User: The target is profilin from Pseudomonas veronii.

Target sequence: METWQDYVEHLTSFGKVTQAAIVGLDGTIWAQSPELNISSDEISQILAGFKDDSILLAAGIHINGVKYMYRRPYENQIQFKYQETGVHIAKTTTCIIIGTYIAGMEPIHTQVEISRTQELLLEAGY

Starting nanobody, numbered sequentially: DVQLVESGGGLVQPGGSLRLSCAASGRTEGILQTGWFRQAPGKAREFVVAIHSGGDIDDAVSLEGRFTISRDNAKNTVYLQINSLRPEDTAVYYCASKVLLRRPGGGIPLVKVYWGQGTLVTVSS

Computed backbone of the complex, before any changes:
Amino acid sequence: METWQDYVEHLTSFGKVTQAAIVGLDGTIWAQSPELNISSDEISQILAGFKDDSILLAAGIHINGVKYMYRRPYENQIQFKYQETGVHIAKTTTCIIIGTYIAGMEPIHTQVEISRTQELLLEAGY
Amino acid sequence: DVQLVESGGGLVQPGGSLRLSCAASGRTEGILQTGWFRQAPGKAREFVVAIHSGGDIDDAVSLEGRFTISRDNAKNTVYLQINSLRPEDTAVYYCASKVLLRRPGGGIPLVKVYWGQGTLVTVSS
């Protein structure tokens, strides 16, 4: 039987996403990479930011004590960046898809991989 | 299911060239992306290059263009051309495909990664 954890593993398998998670819009983690340390408070801030990002625009977000710069390239996508690392997040009708990258990776490859996953889930009614 | 079979590995001298093949069979219509990876003895498997179903190519920056991927859709085969071979290129080379497995009547869209068994490339004088 295929699981959401299998879906996370495919996201990280081609060197374009370091760690990934899929989180329901209610904050429930459907699956995540073992080393992705995102707290429930951080998830709540991300979900709230899709509705009203005034605080994120003004102050960014702190993840594990590190301040990330916020961008919103599309209505249903947000980015957080710190130096050569970052996070790309895409929202569907039922969940968010979170993908990280580190130094030495091309952020555009991460963005494309997450966006293609977003499209697949939206086409399937998620 | 998708099955991947690599071929074309062997013993080559430094400075030589080699062309690896990755033949896909089964439910190949759902292939979204096929990539090449390699694993030297005692090291982690590393990404080399990939080609998307739309033709876009992603490659590892450190390989400086010595590795070229191509695809023959009629044969469901992806190739890896390796030029200017060096002893550090010695590894087992694997291909892998990300495949969209859609079920009739909807449901969760399933994406799985299928791996070949690998083909050994040895670069030695």

Advisor: All structures and binding effects here are computed, and none has been checked experimentally.

User: What does G107→Y in the binder's CDR3 do?

Advisor: The predicted effect is negative. G107 only grazes target A124 and Y126, and with tyrosine no reliable binding pose emerges. The loop may lack room for a ring.

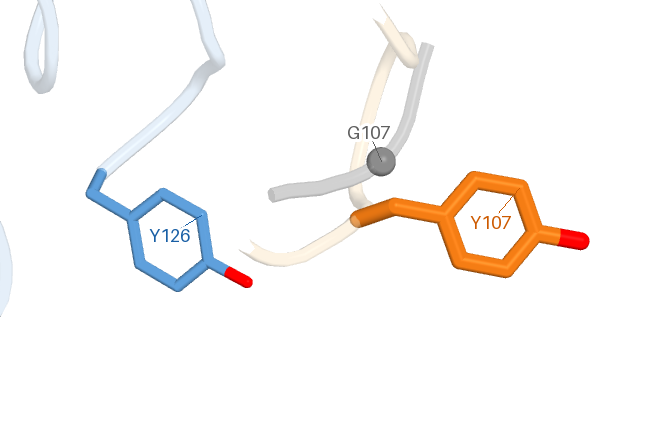
G107→Y beside target Y126, with the old residue gray, the new one orange and the target blue. In every panel, a dashed line is a polar contact in that particular model; only those that persist from model to model count as bonds in the text.

User: What about H52→Y in CDR2, with K98→R and L110→G in CDR3?

Advisor: This variant ranks better and becomes the running best. R98 keeps lysine's salt bridge to target E113, packing on F14 and hydrogen bond to the H10 backbone, while adding packing and hydrogen bonding with H10. Arginine's broad, charged tip plausibly suits this aromatic and acidic patch. Y52 retains target R116 but loses K16, and G110 gives up target E2. The pose also shifts, and no single substitution can take the credit.

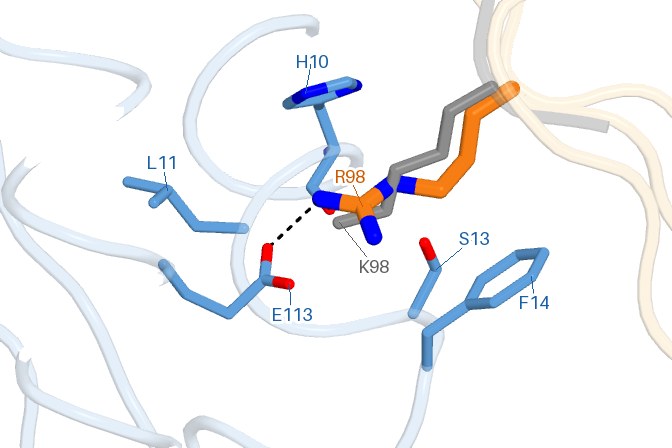
K98→R among target H10, F14 and E113.

User: And G35→K in CDR1?

Advisor: It is predicted to be very harmful. G35 lies at the edge of target F14, and the variant cannot be placed confidently. Lysine probably crowds that ring and brings charge into a nonpolar pocket.

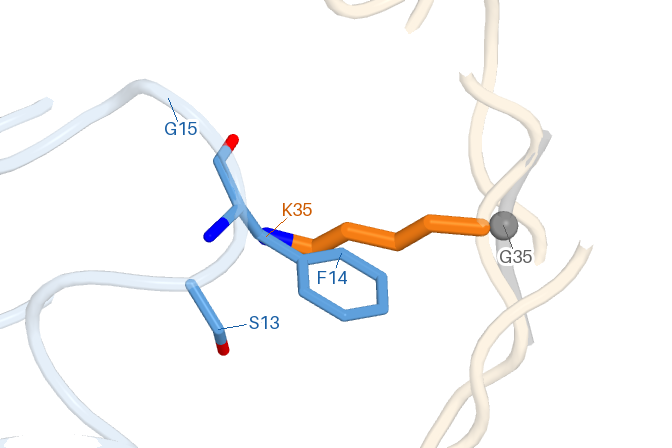
G35→K overlaid on the earlier pose, near target S13, F14 and G15.

User: How do Y52→F, D58→R and R98→I fare together?

Advisor: Predicted binding is sharply reduced, with no dependable pose. The substitutions remove groups behind Y52's hydrogen bond to target R116, D58's salt bridge to target K16 and R98's to target E113. Any of these losses could matter.

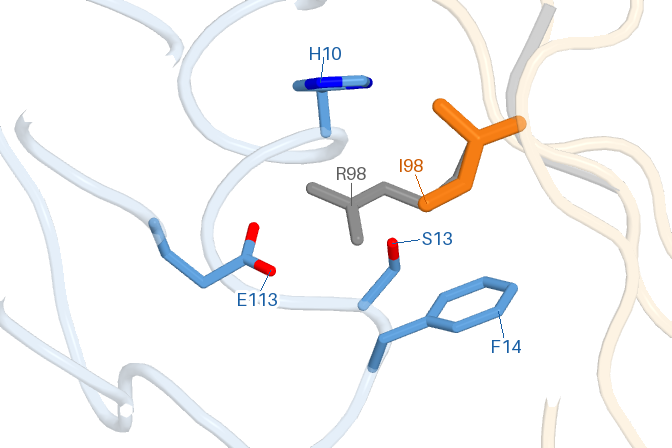
R98→I overlaid on the earlier pose, near target H10, F14 and E113.

User: What about I108→V, P109→F and V111→I in CDR3?

Advisor: They are predicted to be neutral, so the running best stays. Position 108 trades a largely hydrophobic target patch, including W4, Y7 and L121, for E123. Position 109 loses its backbone hydrogen bond to target Y7, and 111 swaps target D6 for L120. Gains elsewhere, including binder W115 hydrogen bonding to target E9, may compensate.

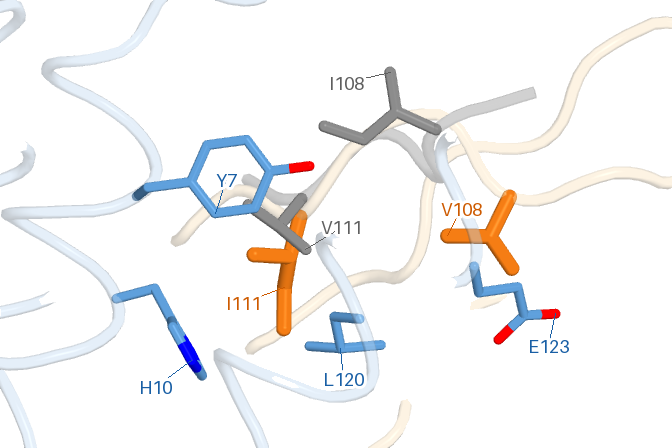
I108→V and V111→I in the new pose, old binder overlaid, with target Y7, H10, L120 and E123.

User: And Q33→L in CDR1, with A96→M and V113→T in CDR3?

Advisor: Predicted binding is essentially unchanged, and these are not kept. In a different pose, position 33 moves from target F14 to H10, while 96 loses target F14 and 113 loses target E9 and S13. The contacts do not explain why the ranking holds.

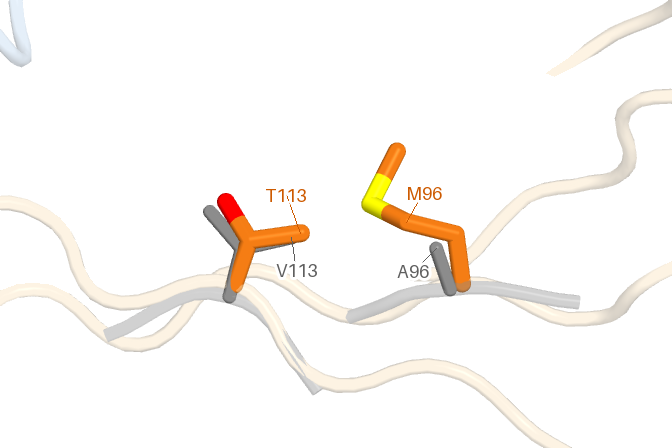
V113→T and A96→M in the new pose, old binder overlaid, with no target residue close enough to show.

User: What do G35→R, Y52→F and G106→I do?

Advisor: The predicted effect is strongly negative, and no convincing complex forms. F52 lacks the hydroxyl for bonding to target R116, while G106 has no stable contact to lose. Arginine at 35 may crowd target F14, as suspected for lysine, though its effect is not isolated.

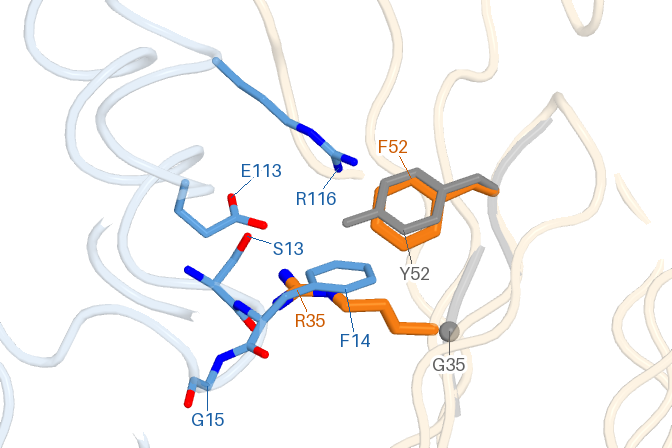
Y52→F and G35→R overlaid on the earlier pose, near target F14, E113 and R116.

User: What about L32→Y in CDR1?

Advisor: It is predicted to be beneficial and joins the running best. Leucine merely brushes target H10, whereas tyrosine packs against it and forms a hydrogen bond. A ring with a polar tip seems well matched to histidine, apparently outweighing losses such as binder Y52's packing on target R116.

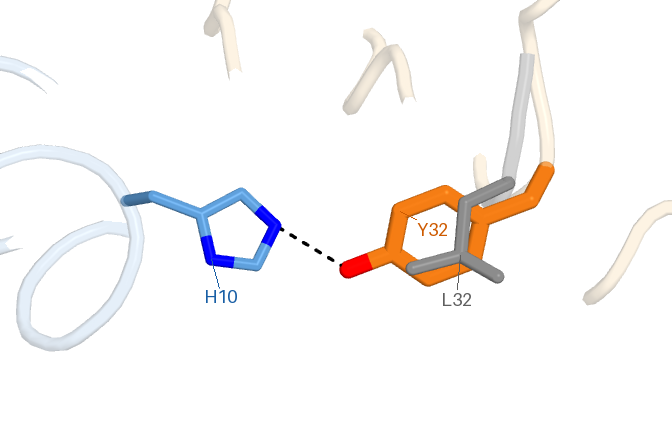
L32→Y beside target H10.

User: And K112→Y in CDR3?

Advisor: This variant ranks far worse. K112 packs against target D6 and forms a salt bridge with it. Tyrosine cannot supply that charge pairing, which may explain why the pose becomes uncertain.

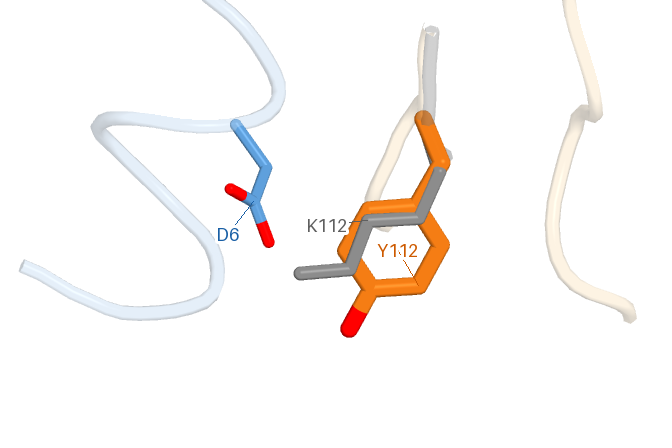
K112→Y overlaid on the earlier pose, beside target D6.

User: How about Y52→H, R98→Y and R103→L?

Advisor: They are predicted to be highly deleterious, leaving no trustworthy pose. Y52 now scarcely reaches target R116, and R103 has no lasting contact. Suspicion therefore falls on replacing R98, which engages target H10, S13, F14 and E113.

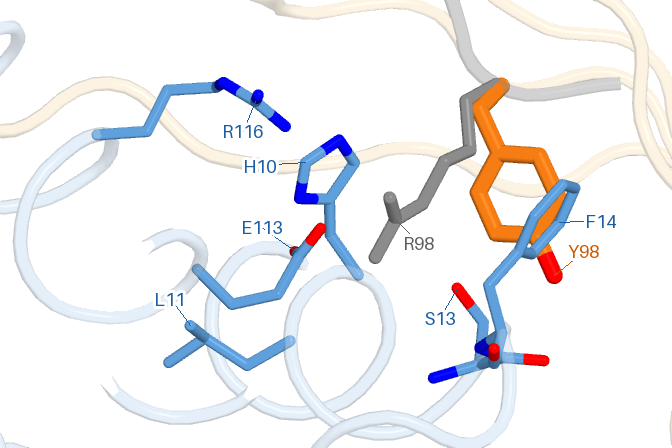
R98→Y overlaid on the earlier pose, among target H10, F14, E113 and R116.

User: What does R98→H do alone?

Advisor: Predicted binding is greatly reduced. Histidine still packs on target H10 and F14 and hydrogen bonds to H10 and S13, but the E113 salt bridge disappears, along with the bond to H10's backbone. This suggests the position needs reach and positive charge as well as packing.

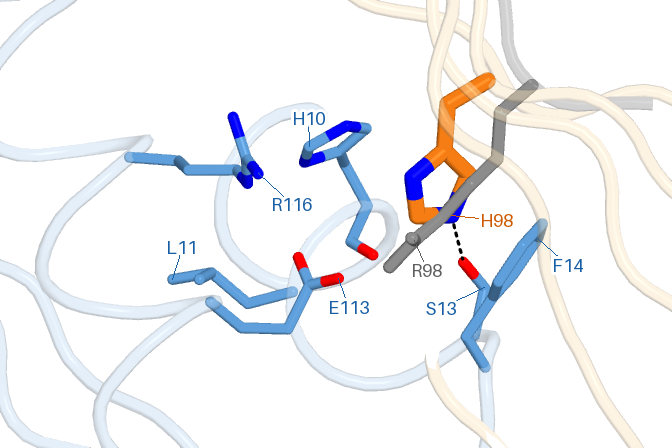
R98→H among target H10, S13, F14 and E113.

User: And Y32→W, R102→S and V113→I?

Advisor: The variant ranks much worse and has no reliable placement. It gives up Y32's hydroxyl near target H10 and R102's salt bridge to target E123, and adds bulk where V113 meets target H10 and S13. Their separate costs are unknown.

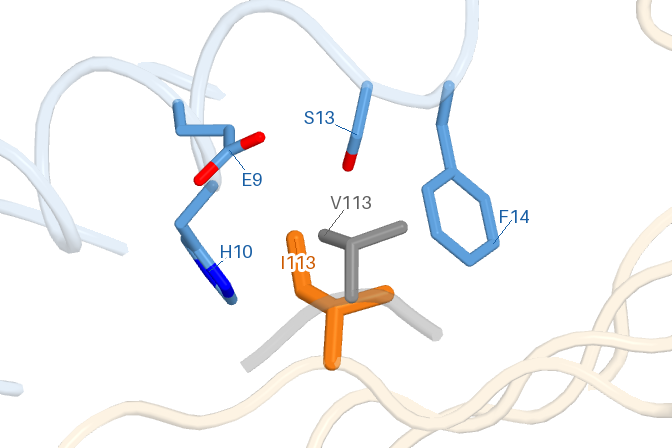
V113→I near target E9, H10, S13 and F14.

User: What about Y52→H, A96→V and R102→G?

Advisor: These are predicted to be harmful. V96 preserves packing on target F14, but H52 loses a marginal contact with target R116, and G102 cannot pair with target E123. That missing salt bridge may contribute, as may binder L100's lost packing on target L120.

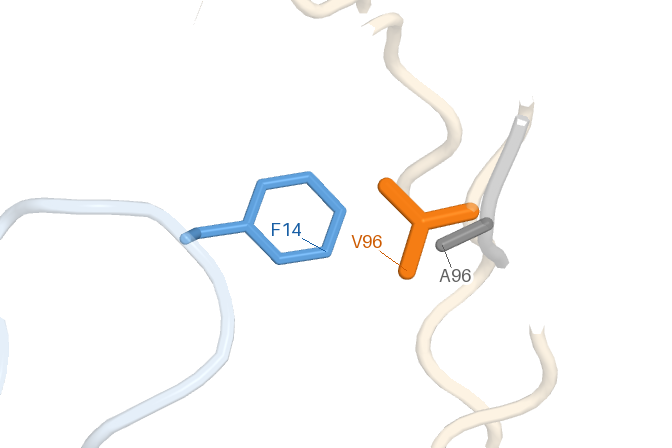
A96→V beside target F14.

User: How do G107→T, I108→P and P109→S in CDR3 fare?

Advisor: Predicted binding is improved, making this the running best. Position 108 leaves target W4, Y7 and L121 to rest on helical L120 and E123. T107 makes only glancing contacts, and S109 loses the backbone hydrogen bond to target Y7. Proline may stabilize a different loop shape, but the contacts alone do not explain the gain.

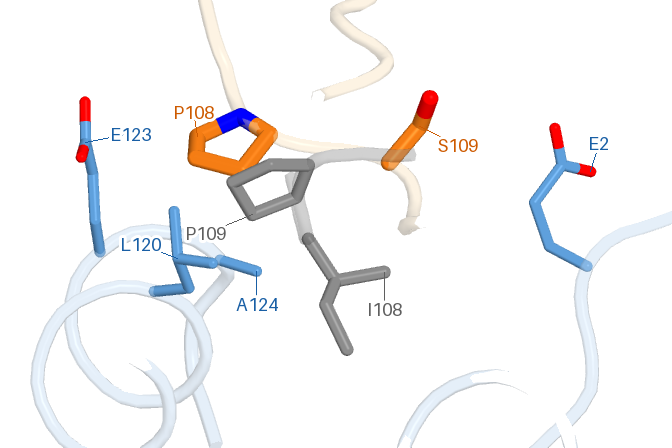
I108→P and P109→S in the new pose, old binder overlaid, with target E2, L120, E123 and A124.

User: And Y32→S, G35→S and R98→K?

Advisor: The predicted effect is strongly negative, with no credible pose. Serine removes Y32's reach to target H10 and R116, and S35 may crowd target F14. Lysine at 98 pairs with target E113 in the starting design, so it may not be the main cause.

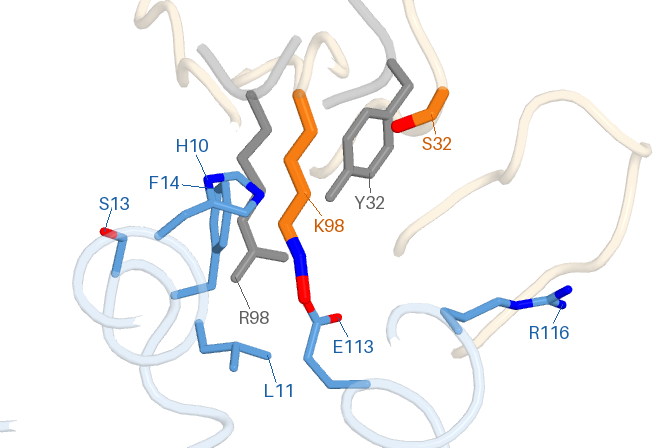
R98→K and Y32→S near target H10, F14, E113 and R116.

User: Which design is best overall?

Advisor: The one carrying L32→Y, H52→Y, K98→R, G107→T, I108→P, P109→S and L110→G. It ranks far better than the start and has a confidently modeled interface.

Its sequence: DVQLVESGGGLVQPGGSLRLSCAASGRTEGIYQTGWFRQAPGKAREFVVAIYSGGDIDDAVSLEGRFTISRDNAKNTVYLQINSLRPEDTAVYYCASRVLLRRPGGTPSGVKVYWGQGTLVTVSS

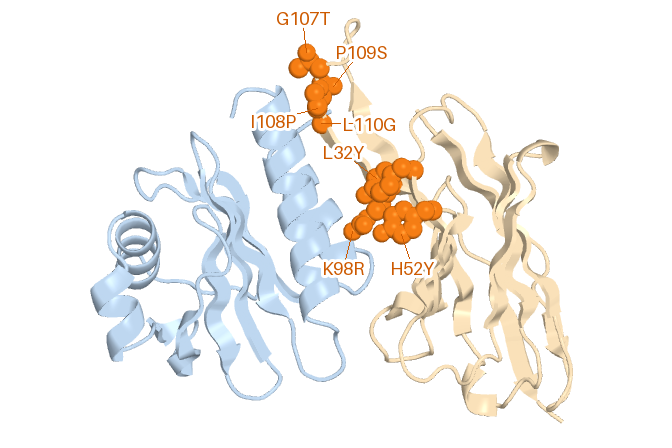
The final complex, with the target pale blue, the binder pale orange and substituted side chains as orange spheres.

User: What does this target want from a binder?

Advisor: The predictions favor enclosing target F14 with binder Q33, F37, F47, A50 and A96, with glycine leaving room at 35. They favor long, positive arginine at 98, spanning target H10, F14 and E113, and tyrosine at 32 to hydrogen bond with H10.

Around this core, binder K112, R102 and D58 pair with target D6, E123 and K16 respectively, and binder Y52 hydrogen bonds to target R116. Of these, only K112 is varied alone. The binder's nonpolar L100 and P108 cover target L120, while its V111 and V113 lie against target H10.

The predictions argue against long, charged residues at 35, tyrosine at 107, and giving up the positive side chains at 98 or 112.